Q: What is the starting design, and how does it sit on its target?

Target, an aspartyl protease from Chloroflexota: MGVTYARGSITGKSGSRPYEFLVDTGATWLSIPPADIGVLELEALGRNAPITTPNGVFYLPLYRADGVLEGVPFSTYLVEAYIPIVGYRLLQDLGFVVDVLEERIALRTEWLGNLP

Starting antibody Fv: VH: EVQLQESGPSLVKPSQTLSLTCSVTGDSKTIVDYSWIRKFPGNKLEYMGYIDSDDDTGYHPSLKSRISITRDTSKNQYYLQLNSVTTEDTATYYCARGLMEYWGQGTSVTVSS VL: DIVLTQSPATLSVTPGDSVSLSCRASQSVDKSLHWYQQKSHESPRLLIKYASKSASGIPSRFSGSGSGTDFTLSINSVETEDFGMYFCQQNYNDHQTFGGGTKLEIK

Folding the sequences together gives this model.
Amino acid sequence: MGVTYARGSITGKSGSRPYEFLVDTGATWLSIPPADIGVLELEALGRNAPITTPNGVFYLPLYRADGVLEGVPFSTYLVEAYIPIVGYRLLQDLGFVVDVLEERIALRTEWLGNLP
Amino acid sequence: EVQLQESGPSLVKPSQTLSLTCSVTGDSKTIVDYSWIRKFPGNKLEYMGYIDSDDDTGYHPSLKSRISITRDTSKNQYYLQLNSVTTEDTATYYCARGLMEYWGQGTSVTVSS
Amino acid sequence: DIVLTQSPATLSVTPGDSVSLSCRASQSVDKSLHWYQQKSHESPRLLIKYASKSASGIPSRFSGSGSGTDFTLSINSVETEDFGMYFCQQNYNDHQTFGGGTKLEIK
């Protein structure tokens, strides 16, 4: 019984970086470390994203980038965080479910097809 | 290098619609917001609103009923419409890209009978 | 709305002086505070982003500091091309606002 990770990549102006994202359905946003935003040359959009916590809301710069999550291409918003995280917004947009028992994510259509 | 240039009428009559165009040239591999800002006589700056790469917009609350920001991605142009103008809308209008690192040169608009 | 109050309104200096410009927010904007320069007949130019990060191509004599409600733009050894208007701007939430500006002029 452990945490779920998902593999993917983020593409910026200077190329792509691979990630192992912590799957966190309590987080809104996709996130990567601040240093990687610089390496990928991502530009701030010009507004902030709200980050809601049990203790209130704070704001972080909002970015947009292309990438791949478990083989599925995406274009989405992201923010900085100390560790790479994939939040519920991208999971919902791509149609993933979190399989806590198998510690992986799967496309909803494939997951439903495998039910007993 | 990214360059922005505003164009449109310099004189508009009260109650009419102000329509401005922001033309963008240069490399744009990164998708960011575009914004409209105006500078009133007396050096007061007002953020008017933005449009993002999904065509979602956000507007200053005082302008919400009469402003529209749109774009044409094939021409790389961004448009401002401001309805029912009054003399209080006399200003220099700017478009800006991203965290407002790139600004157009500005276009002066006078609203007068 | 978050009100940004800049002071002083005018600052008269001799080239070579070092100066500090103040921007105070009516509520916390964390580090979402940016500084612009606008010279006569020019468009605004971004100097400092996120309170303390230099924008691309900005001379090292410009620096920013602060967080929350109190912010400072510092110019070490003012040069003749630095005279003009300076504005702070916040994008902490959806209602972005600008300060009233500080005019830096030759003494």

A: All structures and binding effects here are computed, not measured. Numbering runs sequentially along each chain; antibody residues carry VH or VL, and the rest are the target's.

The Fv grips the loop from Glu43 to Arg47. VH Asp33 and VH Asp52 form salt bridges with Arg47, VH Asp54 with Arg64, and VH Arg97 with Glu43. VH Asp33 also makes a backbone hydrogen bond with Leu45, while the third VL loop meets Gly46, Asn48 and Tyr59. This is the initial parent sequence, replaced only when a design outranks it.

Q: What does VL Gln96 to Leu do?

A: Predicted binding is weaker. Glutamine hydrogen-bonds to the Gly46 backbone, whereas leucine has no polar group and only grazes it. The lost bond is the likely cost.

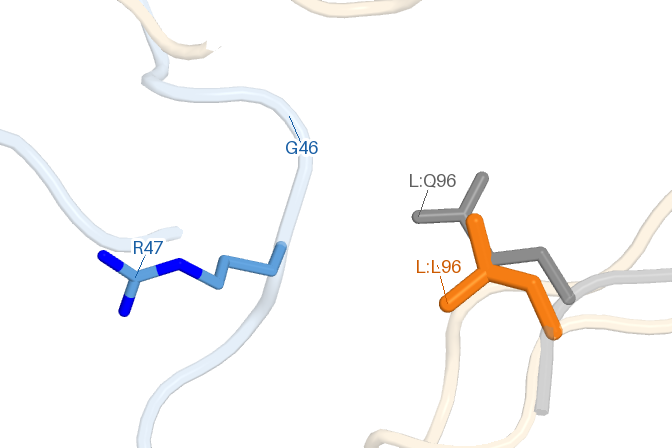
VL Gln96 to Leu near Gly46 and Arg47, with the old side chain gray, the new one orange and target residues blue. Throughout, dashed lines are the polar contacts of just the one model drawn; the text goes by what most predictions agree on, which may be fewer bonds.

Q: What about VH Tyr50 to Ile, Gly98 to Leu and Leu99 to Gln together?

A: The design ranks about the same. VH Ile50 still rests on Arg47, while VH Leu98 and VH Gln99 press on Leu45 and Gly46, which their predecessors scarcely reach. The pose shifts, however, separating VH Asp33 from Leu45 and VH Arg97 from Glu43. Gains and losses may cancel.

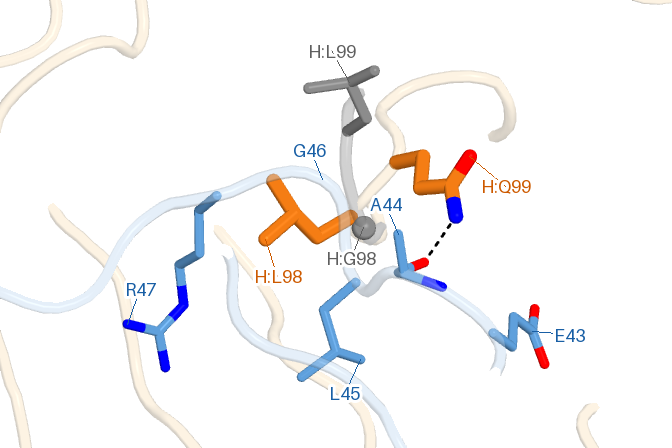
VH Gly98 to Leu and Leu99 to Gln beside Glu43 through Arg47, with the old binder laid onto the new pose.

Q: And VH Tyr50 to Lys?

A: It is a poorer predicted binder. Tyrosine lies against Arg47, while lysine brings a positive charge close to that arginine. Repulsion probably outweighs the contacts gained elsewhere with Tyr77 and Gly46.

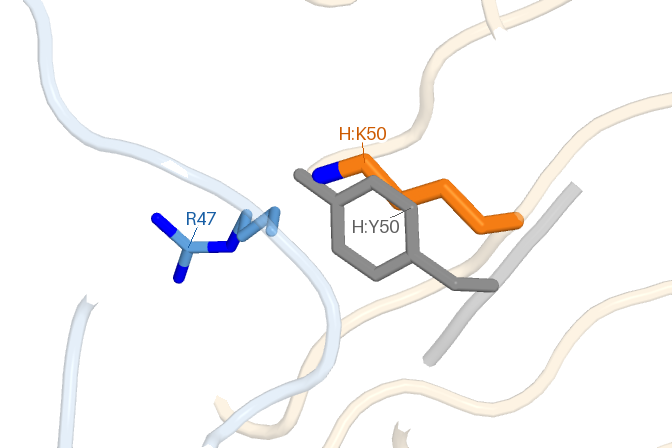
VH Tyr50 to Lys beside Arg47.

Q: How do VH Ile31 to Pro, Val32 to Asp and Asp52 to Glu fare?

A: They give a predicted loss. In a shifted pose, VH Pro31 gains Ser75 and Tyr77, VH Asp32 trades packing on Glu43 and Leu45 for a salt bridge with Arg64, and VH Glu52 pairs with Arg89 as well as Arg47. VH Asp33 lets go of Leu45. New salt bridges evidently guarantee nothing, though no single replacement can be blamed.

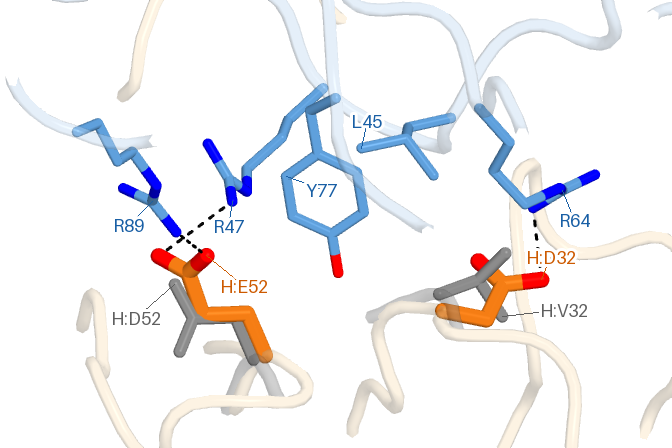
VH Val32 to Asp and Asp52 to Glu near Leu45, Arg47, Arg64 and Arg89, with the old binder laid onto the new pose.

Q: What happens with VH Gly98 to Lys?

A: It ranks worse. Glycine sits at the edge of contact with Ala44, Leu45 and Gly46; with lysine, the complex cannot be placed reliably. Leucine is tolerated here in an earlier combination, so charge may matter more than bulk.

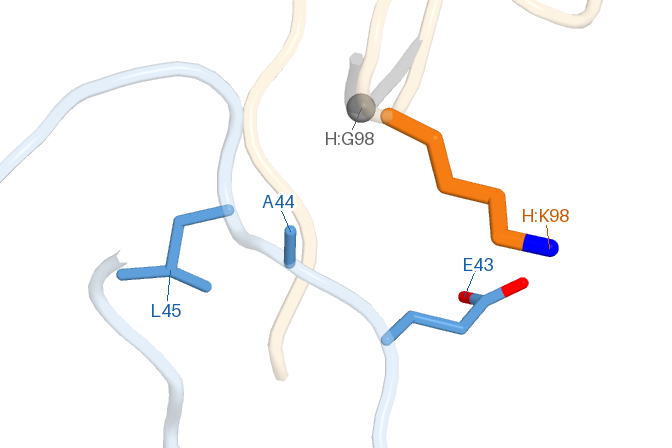
VH Gly98 to Lys near Glu43, Ala44 and Leu45, laid onto the parent's pose.

Q: And VL Tyr92 to Val?

A: Predicted binding is essentially unchanged. Both residues touch Tyr59 and hydrogen-bond to Asn48 through their own backbone, so the ring seems dispensable.

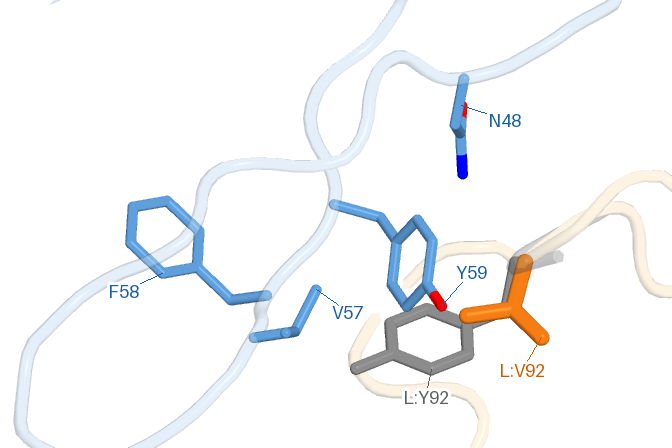
VL Tyr92 to Val beside Asn48 and Tyr59.

Q: What of VH Asp52 to Asn and Asp54 to Lys, with VL Asn91 to Tyr?

A: The predicted loss is large. In the parent, the aspartates pair with Arg47 and Arg64 and hydrogen-bond to Tyr77, while VL Asn91 bonds to Gly46 and Asn48. The variant has no dependable pose. Removing acids that face arginines is a plausible cause, but the tyrosine could contribute.

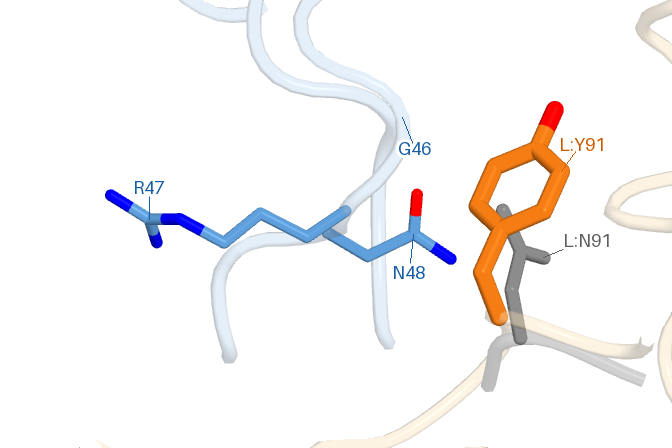
VL Asn91 to Tyr near Gly46, Arg47 and Asn48.

Q: Does VH Val32 to Leu matter?

A: The ranking holds about level. Leucine covers Glu43 and Leu45 as valine does, and a new salt bridge from VH Lys29 to Asp66 brings no evident benefit.

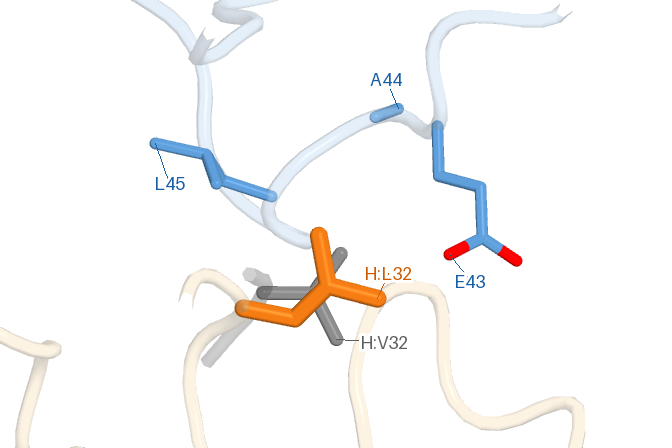
VH Val32 to Leu beside Glu43 and Leu45.

Q: What about VL Asn91 to Arg?

A: Predicted binding is stronger, and this becomes the parent sequence. Arginine gives up asparagine's hydrogen bonds to Gly46 and Asn48 and simply leans on Gly46. The pose shifts: VH Asp33 leaves Leu45 and VH Arg97 leaves Glu43, while VH Ile31 settles against Arg64, Ser75 and Thr76. The benefit may come from this reseating, since the local contacts do not explain it.

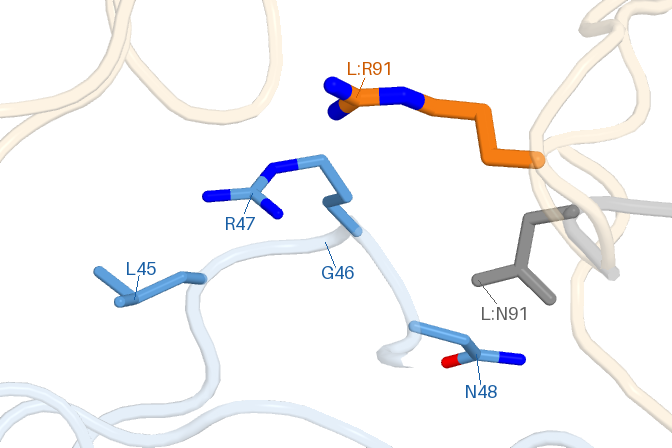
VL Asn91 to Arg beside Leu45 through Asn48.

Q: On that parent, what does VH Leu99 to Phe do?

A: It ranks better and is carried forward. Leucine now touches Leu45 and Gly46, and phenylalanine extends that contact to Ala44. A broad ring probably suits this stretch, whose small residues leave the backbone accessible. The gain comes despite a lost hydrogen bond between VL Tyr50 and Gly46.

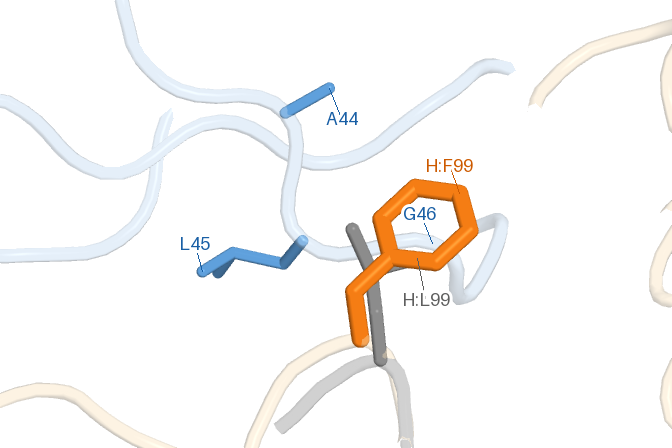
VH Leu99 to Phe beside Ala44, Leu45 and Gly46.

Q: And VH Phe99 to Gly, with VL Tyr50 to Trp and Tyr92 to Phe?

A: This is a far poorer predicted binder. VH Gly99 makes a backbone hydrogen bond with Leu45 but loses the ring's packing. VL Trp50 reaches beyond Ala44 to Gly46 and Pro61, while VL Phe92 keeps Asn48 and loses Tyr59. Removing the VH ring is a likely cause, though it is not isolated here.

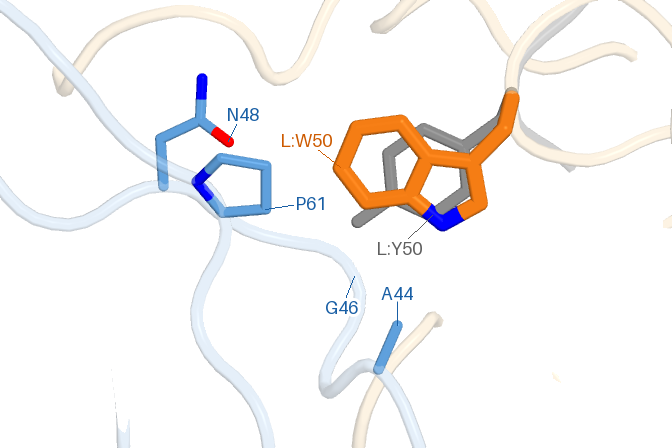
VL Tyr50 to Trp near Ala44, Gly46, Asn48 and Pro61.

Q: How does VH Asp52 to Tyr fare?

A: Predicted binding is much weaker. In the current parent, this aspartate bridges Arg47 and Arg89 and touches Tyr77. With the bulky, neutral tyrosine, no trustworthy pose emerges. A compact acid appears to suit this position, although crowding and lost charge cannot be separated.

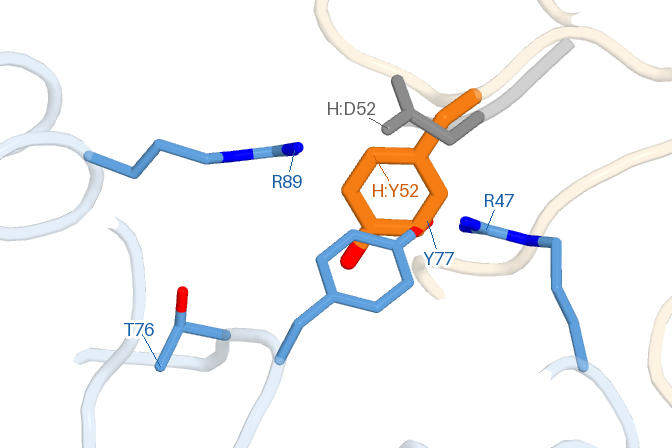
VH Asp52 to Tyr among Arg47, Thr76, Tyr77 and Arg89, laid onto the parent's pose.

Q: What about VH Ile31 to Thr?

A: It ranks worse. Isoleucine nestles against Arg64, Ser75, Thr76 and Tyr77, whereas the smaller, more polar threonine only brushes Arg64. VH Ser53 also loses its packing on Tyr77. This patch seems to favor a nonpolar side chain.

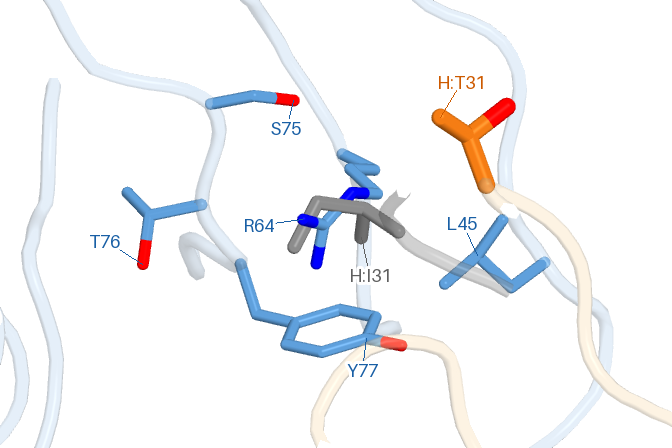
VH Ile31 to Thr near Arg64, Ser75, Thr76 and Tyr77.

Q: And VH Ser28 to Thr and Asp54 to Tyr, with VL Lys53 to Thr?

A: They bring a predicted gain, and all three enter the parent sequence. VH Asp54 pairs with Arg89 but also sits near the negatively charged Asp93. Tyrosine exchanges that mixed arrangement for a hydrogen bond to Thr76 and packing on Tyr77, Arg89 and Asp93. Neither of the other positions contacts the target steadily, before or after, so the tyrosine is the likeliest contributor, though it is not tested alone.

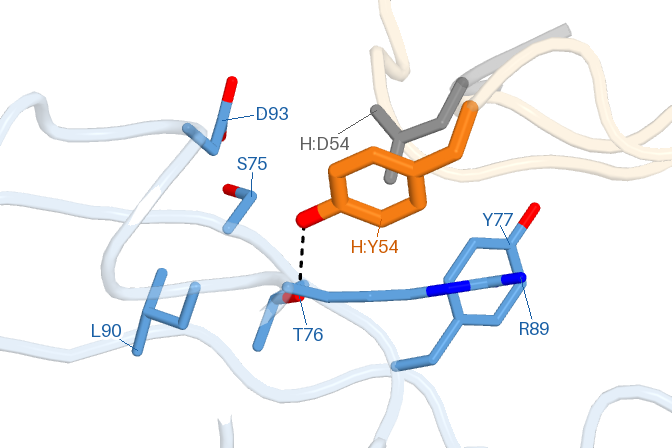
VH Asp54 to Tyr among Thr76, Tyr77, Arg89 and Asp93.

Q: What follows from VH Tyr50 to Met, Ser53 to Lys and Asp56 to Glu?

A: The design ranks far worse. VH Met50 stays against Arg47 but lacks tyrosine's hydrogen bond. VH Lys53 loses serine's side-chain bond to Tyr77 while gaining a bond to Ser75 and a salt bridge with Asp93. VH Glu56 preserves the pairing with Arg89, and VH Ile31 slips off Thr76. The lost bonds may matter, but the contacts do not readily explain so large a drop.

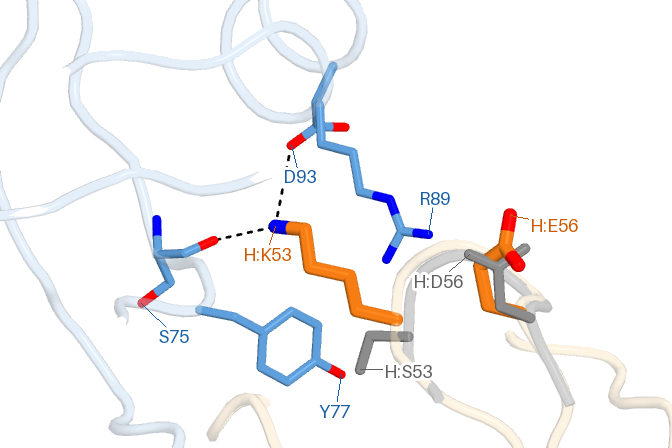
VH Ser53 to Lys and Asp56 to Glu near Ser75, Tyr77, Arg89 and Asp93.

Q: And VH Ile31 to Val, with VL Tyr92 to Phe and Asp94 to Glu?

A: There is no appreciable predicted change, so the parent stays. VH Val31 keeps isoleucine's contacts, and VL Phe92 keeps Asn48 and Tyr59. The longer VL Glu94 reaches Tyr59, which aspartate hardly touches. Valine is about threonine's size, suggesting that polarity is the earlier problem at VH position 31.

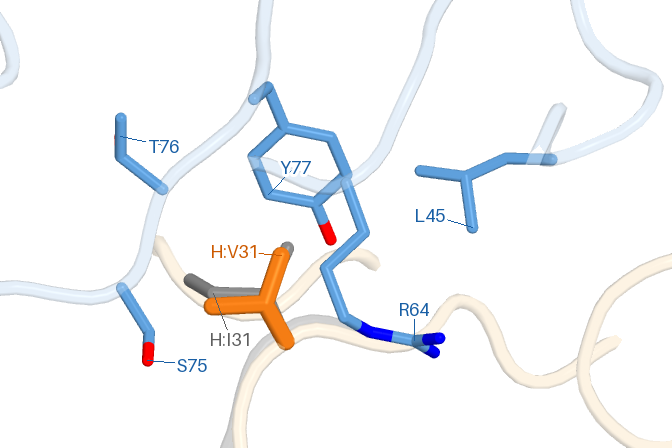
VH Ile31 to Val near Arg64, Ser75, Thr76 and Tyr77.

Q: Which design ranks best overall?

A: The one carrying VH Ser28 to Thr, Asp54 to Tyr and Leu99 to Phe, with VL Lys53 to Thr and Asn91 to Arg. It ranks far better than the start, and its interface is confidently predicted.

Final sequence: VH: EVQLQESGPSLVKPSQTLSLTCSVTGDTKTIVDYSWIRKFPGNKLEYMGYIDSYDDTGYHPSLKSRISITRDTSKNQYYLQLNSVTTEDTATYYCARGFMEYWGQGTSVTVSS VL: DIVLTQSPATLSVTPGDSVSLSCRASQSVDKSLHWYQQKSHESPRLLIKYASTSASGIPSRFSGSGSGTDFTLSINSVETEDFGMYFCQQRYNDHQTFGGGTKLEIK

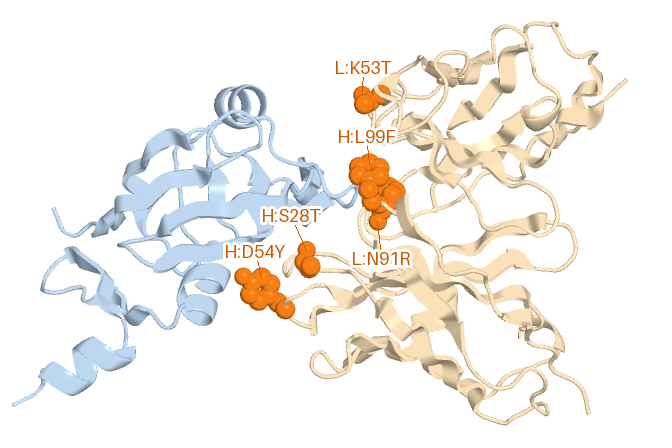
The final complex, with the target pale blue, the binder pale orange and side chains that differ from the start as orange spheres.

Q: What does this target want from a binder?

A: The predictions favor acids facing its arginines: VH Asp33 at Arg47, VH Asp56 at Arg89, and especially VH Asp52 between them. They favor an aromatic ring at VH 99 over Ala44 to Gly46, a nonpolar branched residue at VH 31 against Arg64 and the Tyr77 strand, and probably tyrosine at VH 54, where Arg89 and Asp93 lie together. VL Arg91 accompanies the preferred pose, and VH Tyr50 and VH Ser53 supply hydrogen bonds that seem worth keeping. VL 92 tolerates different side chains, probably because its bond to Asn48 uses the backbone.

The predictions disfavor lysine at VH 50 or 98, threonine at VH 31, tyrosine at VH 52 and leucine at VL 96, all tested singly, though the lysines and leucine only on the starting design. Extra salt bridges alone are no assurance of stronger predicted binding.